# Side-chain substitutions in a nanobody against FliW

Target, the flagellar assembly protein FliW from Deefgea: MQVYPSRFGQIEVDPETIIQFPLGIPGFEDCKNYKLLHEEKPNPKVLWLQSLDDAAVLFTLVETERLGLNYALTLSDAECQTIELTAPSDAKLFLILSRPEGGAISVNTNAPLVINLNTRKGLQKIDVKADIVFRNA

Starting nanobody: EVQLQASGGGLVQAGGSLRLSCAASRSTDDTLADGWYRQAPGKQRELVASILGGRLKEYPDSVKGRFAISRDNAENTVYLQMNSLKPEDTAVYYCNTLDDDLRDFWGQGTQVTVSS

Backbone model:
């Protein structure tokens, strides 16, 4: 366990739970190590991706499955190698809540984070199209 | 369907305080974001406070240190505490909630007027 500063105070991090973004996230390329945080409750709606390299860098995330979004997503061989993705079921997609300049708070559906939960490596894929699929209740 | 009711506006002297309330018609425990926006005549609407995921609070520099957003989940109500008010804060204030279907719900607005 290591202690890191964060937007929520000091946090203890098990090194085996660190998520790496080998290429960083666009605009934050120097931040490569993250901790995924959530409230301890059943079915939390949001997660927080806290940079361990810069405590001021924090992203609020929503899983795409919770939003009923369907992505026809194709990763290149290089992208799959970057996150060591060998099976589509190992990838989890997340969207960042953002405040666009001058606009309302929204979810950027065109630039999901793709995280391989087995290897704990991720990337952000830009210029993605999403189809909205309503789930049956 | 969620309906939002904004209240608490009024006339206040510069340096004073007001507390705005935004009551939701049903439970909103799992909303993605809550926000307060304002629009003065002839100006674009602007965000003045937000809560992301019920926990992360953000403010623009123009109100940071003077405004505080909070949420009472038991009452399904979001508050905006406004302190050290200035004439420039005069506007109609709107509350907004973004739900997990990516739908925005807006309150009808409440007028805040700050006299010098």

The site combines target strand residues W48, L58, T60 and V62, helix residue L67, and loops carrying R7, E39, K45, R99 and A104 to V107. It offers both hydrophobic surface and charges.

All structures and effects on binding here are computed, not measured. Both chains are numbered sequentially, without an antibody numbering scheme, and substitutions always belong to the binder.

## Round 1: E58D

Does predicted binding survive E58D intact?

Result: Yes, essentially intact, and the starting design remains the running best.

Shortening this CDR2 acid moves its salt bridge from target R7 to target R99, while binder L47 loses contact with target I105. One arginine partner appears to compensate for the other.

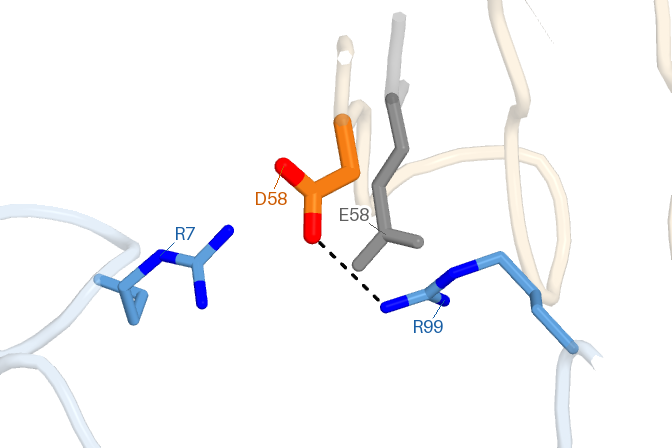
E58D beside target R7 and R99, with the old side chain gray, the new one orange and target residues blue. In every panel, a dashed line is a polar contact in that particular model; the discussion ignores those that don't recur across predictions.

## Round 2: A33V

Does the A33V variant retain, exceed or fall short of the running best's predicted binding?

Result: It falls far short and is dropped.

In CDR1, A33 rests against target I105. With valine, the complex cannot be modelled reliably. A branched side chain may be too bulky here, though there are no dependable contacts to confirm that.

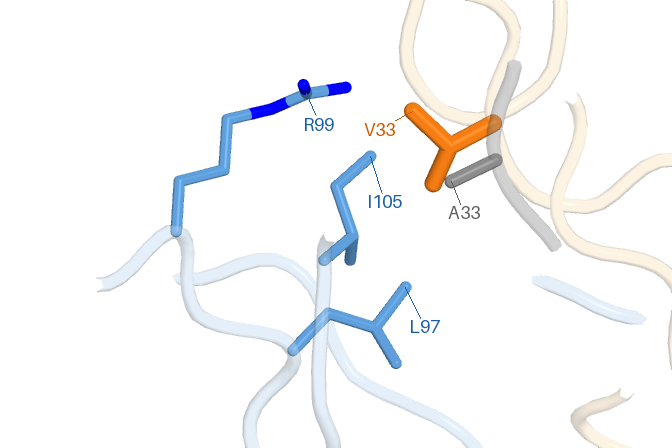
A33V with target L97, R99 and I105.

## Round 3: L52R/L98H

Does L52R/L98H undermine what the running best is predicted to do well?

Result: Yes, severely, and the pair is discarded.

L52 in CDR2 lies against target T60 and I105, and L98 in CDR3 against target S106. Making both polar leaves no trustworthy binding arrangement. Lost hydrophobic contact is a plausible cause, but neither substitution can be singled out.

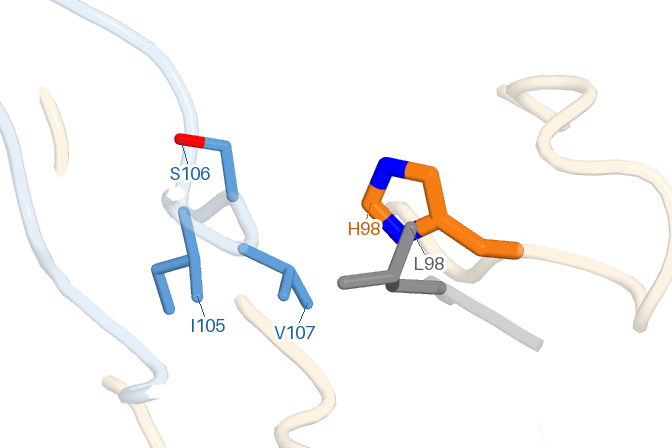
L98H, with the variant overlaid on the earlier design's pose, near target I105, S106 and V107.

## Round 4: L32F/G53N/R55G

Does L32F/G53N/R55G weaken or strengthen predicted binding?

Result: It weakens it greatly, so the running best stands.

Beforehand, L32 in CDR1 contacts target V62. In CDR2, G53 grazes target V46 and W48, while R55 lies against W48 and pairs with target E39. The variant has no reliable placement, so crowding at 32 or 53 cannot be distinguished from losing the side chain at 55.

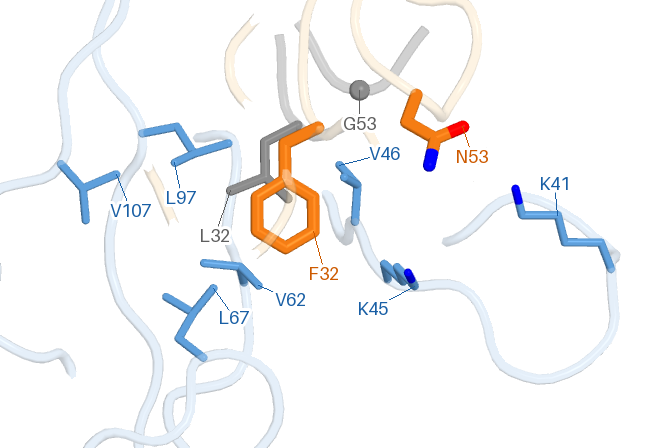
L32F and G53N among target K41, K45, V46, V62, L67, L97 and V107.

## Round 5: R55I

Is R55I a predicted gain, loss or neutral change for binding?

Result: A gain, and it becomes the running best.

Isoleucine gives up the salt bridge to target E39 but still contacts both E39 and W48. Binder L102 also reaches target F134. A compact hydrophobic group may suit the tryptophan's ring better than a long, flexible, charged one.

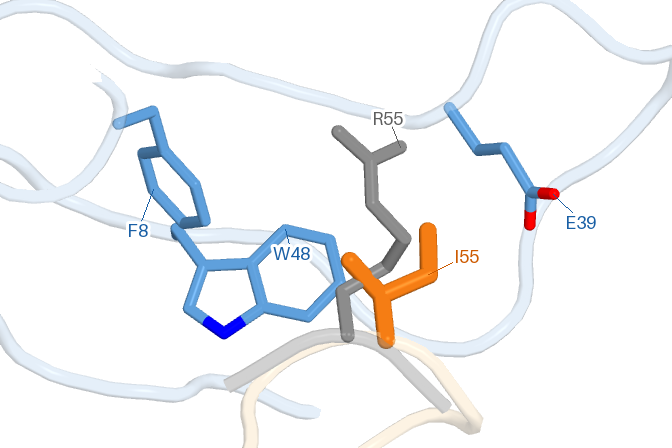
R55I beside target F8, E39 and W48.

## Round 6: L52D

Is the L52D variant predicted to be a stronger or weaker binder than the running best?

Result: Stronger, and L52D is carried forward with R55I.

Leucine contacted target T60 and I105. Aspartate hydrogen-bonds to T60, touches target L97 and forms a salt bridge with target R99, which also gains a hydrogen bond from binder S50. This polar network apparently outweighs three losses: binder L32 with target L97, binder D100 with target K45, and binder L102 with target F134.

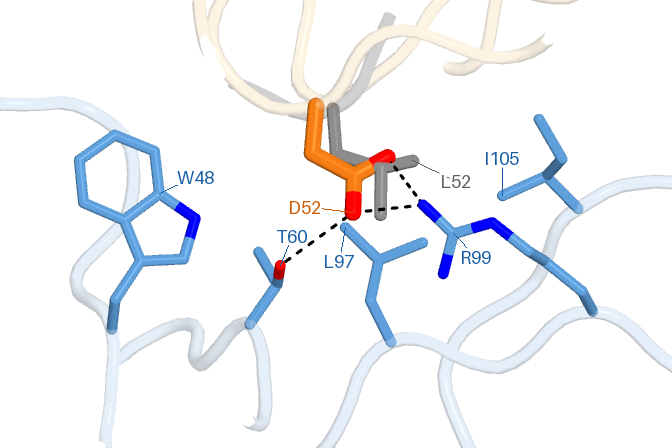
L52D among target W48, T60, L97, R99 and I105.

## Round 7: D52R/E58D

Does predicted binding come through D52R/E58D intact?

Result: No, it weakens, and neither substitution is kept.

R52 lies against target W48, T60, L97 and I105, but loses the T60 hydrogen bond and R99 salt bridge, and brings positive charge near target R7. Binder S50 also releases R99. D58 still pairs with R7, and binder D100 regains target K45. Since E58D alone was neutral in the starting design, the charge reversal is the likelier cause.

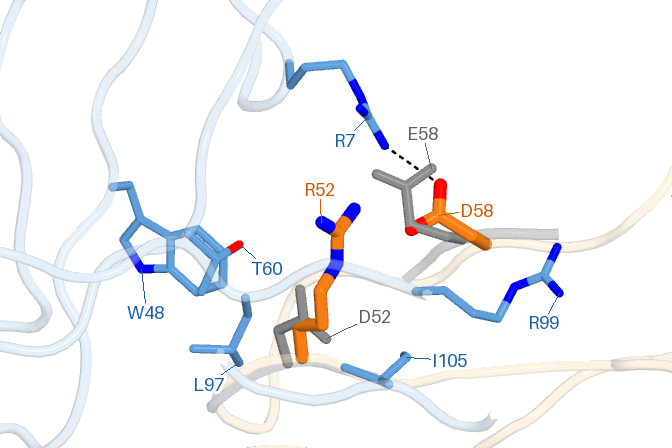
D52R and E58D with target R7, W48, T60, L97, R99 and I105.

## Round 8: I55W

Does the I55W variant retain, exceed or fall short of the running best's modelled binding?

Result: It falls short, so isoleucine stays.

Tryptophan keeps the contacts with target E39 and W48 and adds a hydrogen bond to E39. The contacts therefore do not explain the decline, although the large ring may fit less comfortably.

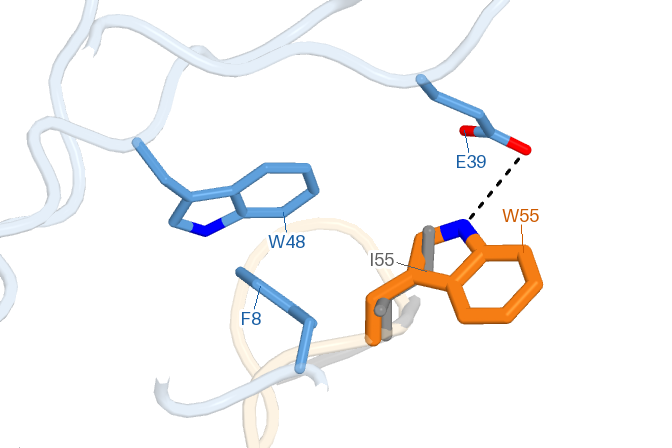
I55W beside target F8, E39 and W48.

## Round 9: A33F/D34A/I55M

Is A33F/D34A/I55M expected to undermine the running best's hold on the target?

Result: Yes, badly, and all three are set aside.

In CDR1, F33 touches target I105 as alanine did, while D34A removes a faint contact with it. M55 keeps target W48 but exchanges E39 for F8. Bulk at 33 is a suspect, given A33V, but this combination cannot isolate it.

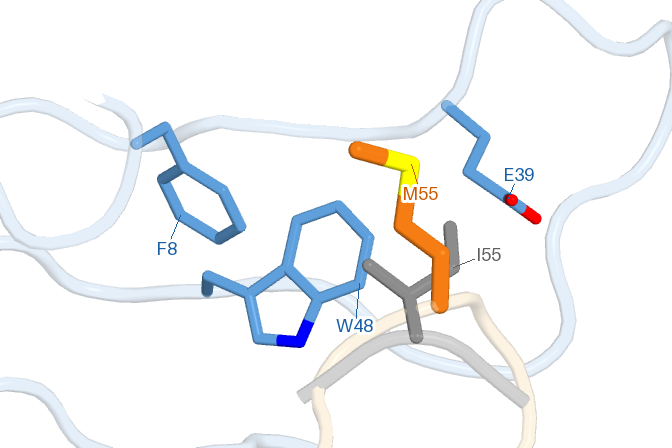
I55M with target F8, E39 and W48.

## Round 10: D52S

Does D52S weaken or strengthen computed binding?

Result: It weakens it sharply, and D52 remains.

Serine only brushes target W48, T60, L97 and R99, losing aspartate's hydrogen bond and salt bridge. Binder E58 now pairs with R99, evidently without making up the difference. Serine probably offers too little, having neither aspartate's charge nor leucine's hydrophobic surface.

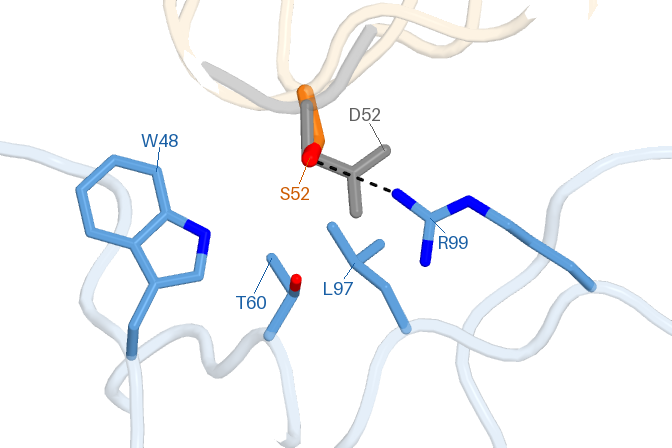
D52S among target W48, T60, L97 and R99.

## Round 11: L56M/D104N

Does L56M/D104N count as a gain, a loss or neutral for predicted binding?

Result: A gain, and both substitutions join the running best.

In CDR2, methionine preserves leucine's contacts with target F8, W48 and L58 and adds R7. In CDR3, D104 only skimmed target A104, whereas N104 settles against it and hydrogen-bonds to the backbone of target I105. Unlike a carboxylate, an amide can donate a hydrogen bond. Either change, or both, could account for the gain.

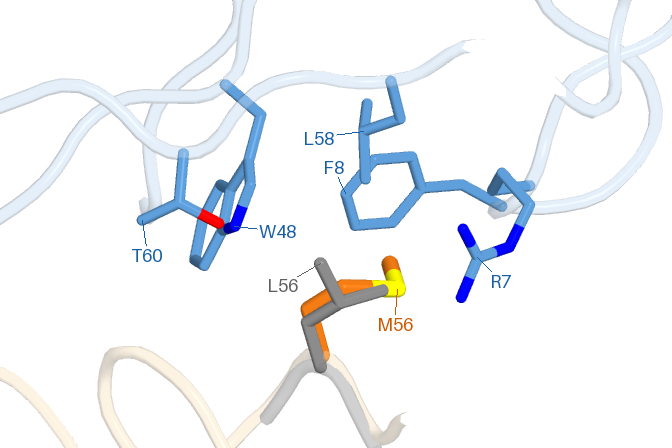
L56M with target R7, F8, W48, L58 and T60.

## Round 12: D29E/D52P

Is the D29E/D52P variant modelled as a stronger or weaker binder than the running best?

Result: Much weaker, so it is not retained.

In CDR1, D29E loses a marginal contact with target K45. P52 still touches target T60 but cannot supply aspartate's hydrogen bond or its salt bridge to R99. The backbone of binder K57 also lets go of target R7. D52S suggests that losing the acid matters most, though proline may also distort CDR2.

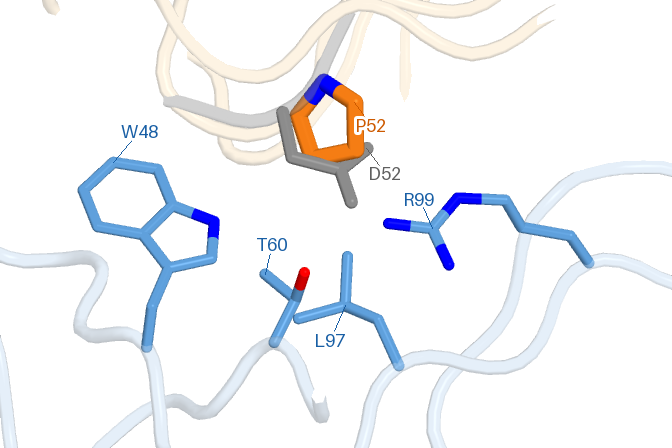
D52P beside target W48, T60, L97 and R99.

## Round 13: M56I/K57T/D101R

Does predicted binding survive M56I/K57T/D101R intact?

Result: Yes, and it improves, making this variant the running best.

I56 keeps target F8, W48 and L58 but no longer reaches R7. T57 preserves the backbone hydrogen bond to R7, and removing lysine may ease repulsion there. In CDR3, D101R trades a salt bridge with target R135 for contact with target F134. Binder D30 and A33 lose target K45 and I105, respectively. The contacts give no clear explanation, and the credit cannot be divided.

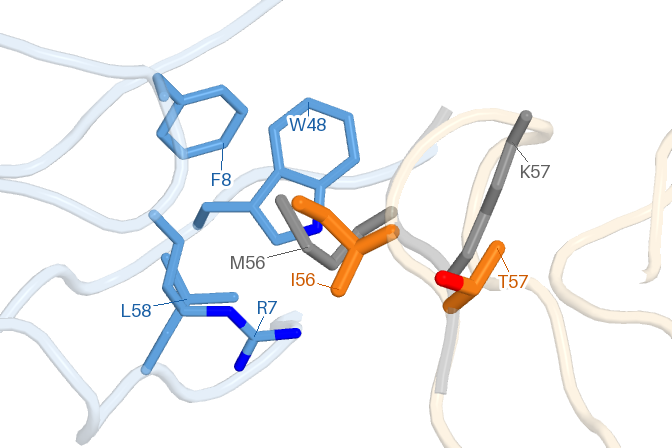
M56I and K57T with target R7, F8, W48 and L58.

## Round 14: L102Q

Does the L102Q variant retain, exceed or fall short of the running best's computed binding?

Result: It retains it, and the running best is unchanged.

In CDR3, leucine touches target L67 and V107, while glutamine keeps only L67. The V107 contact appears dispensable, and this position tolerates a polar group of similar size.

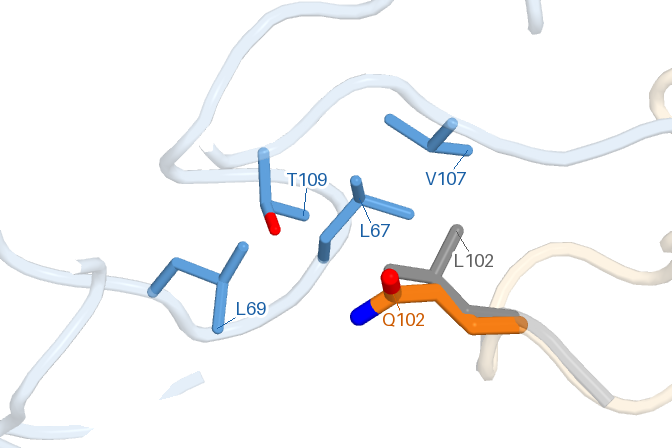
L102Q near target L67, L69, V107 and T109.

## Round 15: L98V/D100T

Does L98V/D100T undermine the running best's predicted binding?

Result: Yes, it does, and the pair is left out.

In CDR3, the shorter V98 keeps target I105 but loses S106. T100 replaces a salt bridge to target K45 with contact to target R66. Binder N104 loses target A104 and its hydrogen bond to I105. New hydrogen bonds from binder Y37 and R101 to the target backbone apparently do not compensate. Either substitution could be responsible.

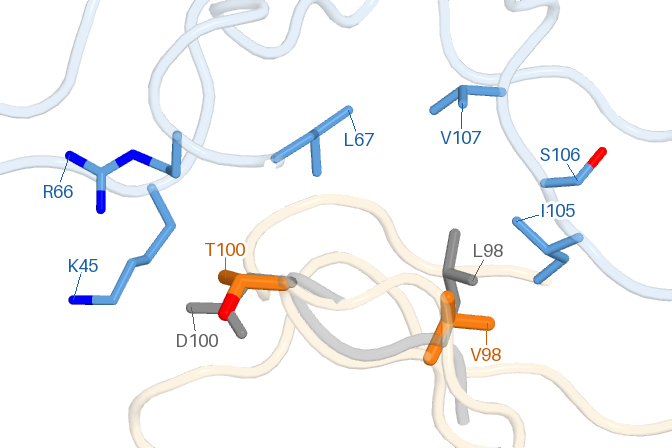
L98V and D100T among target K45, R66, L67, I105, S106 and V107.

## The best design

The overall best comes from round 13 and carries L52D/R55I/L56I/K57T/D101R/D104N. It is predicted to bind far better than the starting design, with a confidently modelled interface.

Final sequence: EVQLQASGGGLVQAGGSLRLSCAASRSTDDTLADGWYRQAPGKQRELVASIDGGIITEYPDSVKGRFAISRDNAENTVYLQMNSLKPEDTAVYYCNTLDDRLRNFWGQGTQVTVSS

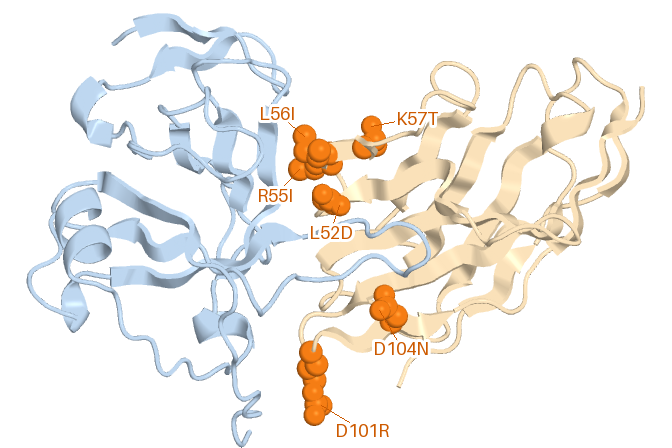
The whole final complex, with the target pale blue, the binder pale orange and side chains that differ from the start as orange spheres.

## What FliW wants from a binder

The predictions favor a CDR2 that combines acids with compact hydrophobic groups. Aspartate at binder position 52 engages target T60 and R99, supported by binder S50, and an acid at 58 pairs with target R7 or R99. Isoleucine at 55 and an aliphatic residue at 56 cover the patch around target W48.

Binder Y37, L47, L98, N104 and W106 hold the target loop spanning R99 to S106, with Y37 and N104 hydrogen-bonding to its backbone. Binder D100 pairs with target K45, and position 102 accepts leucine or glutamine.

The predictions disfavor valine at binder position 33, serine at 52 and tryptophan at 55. On evidence from combined substitutions only, they also discourage phenylalanine at 33, arginine or proline at 52, and changing L98 and D100 together.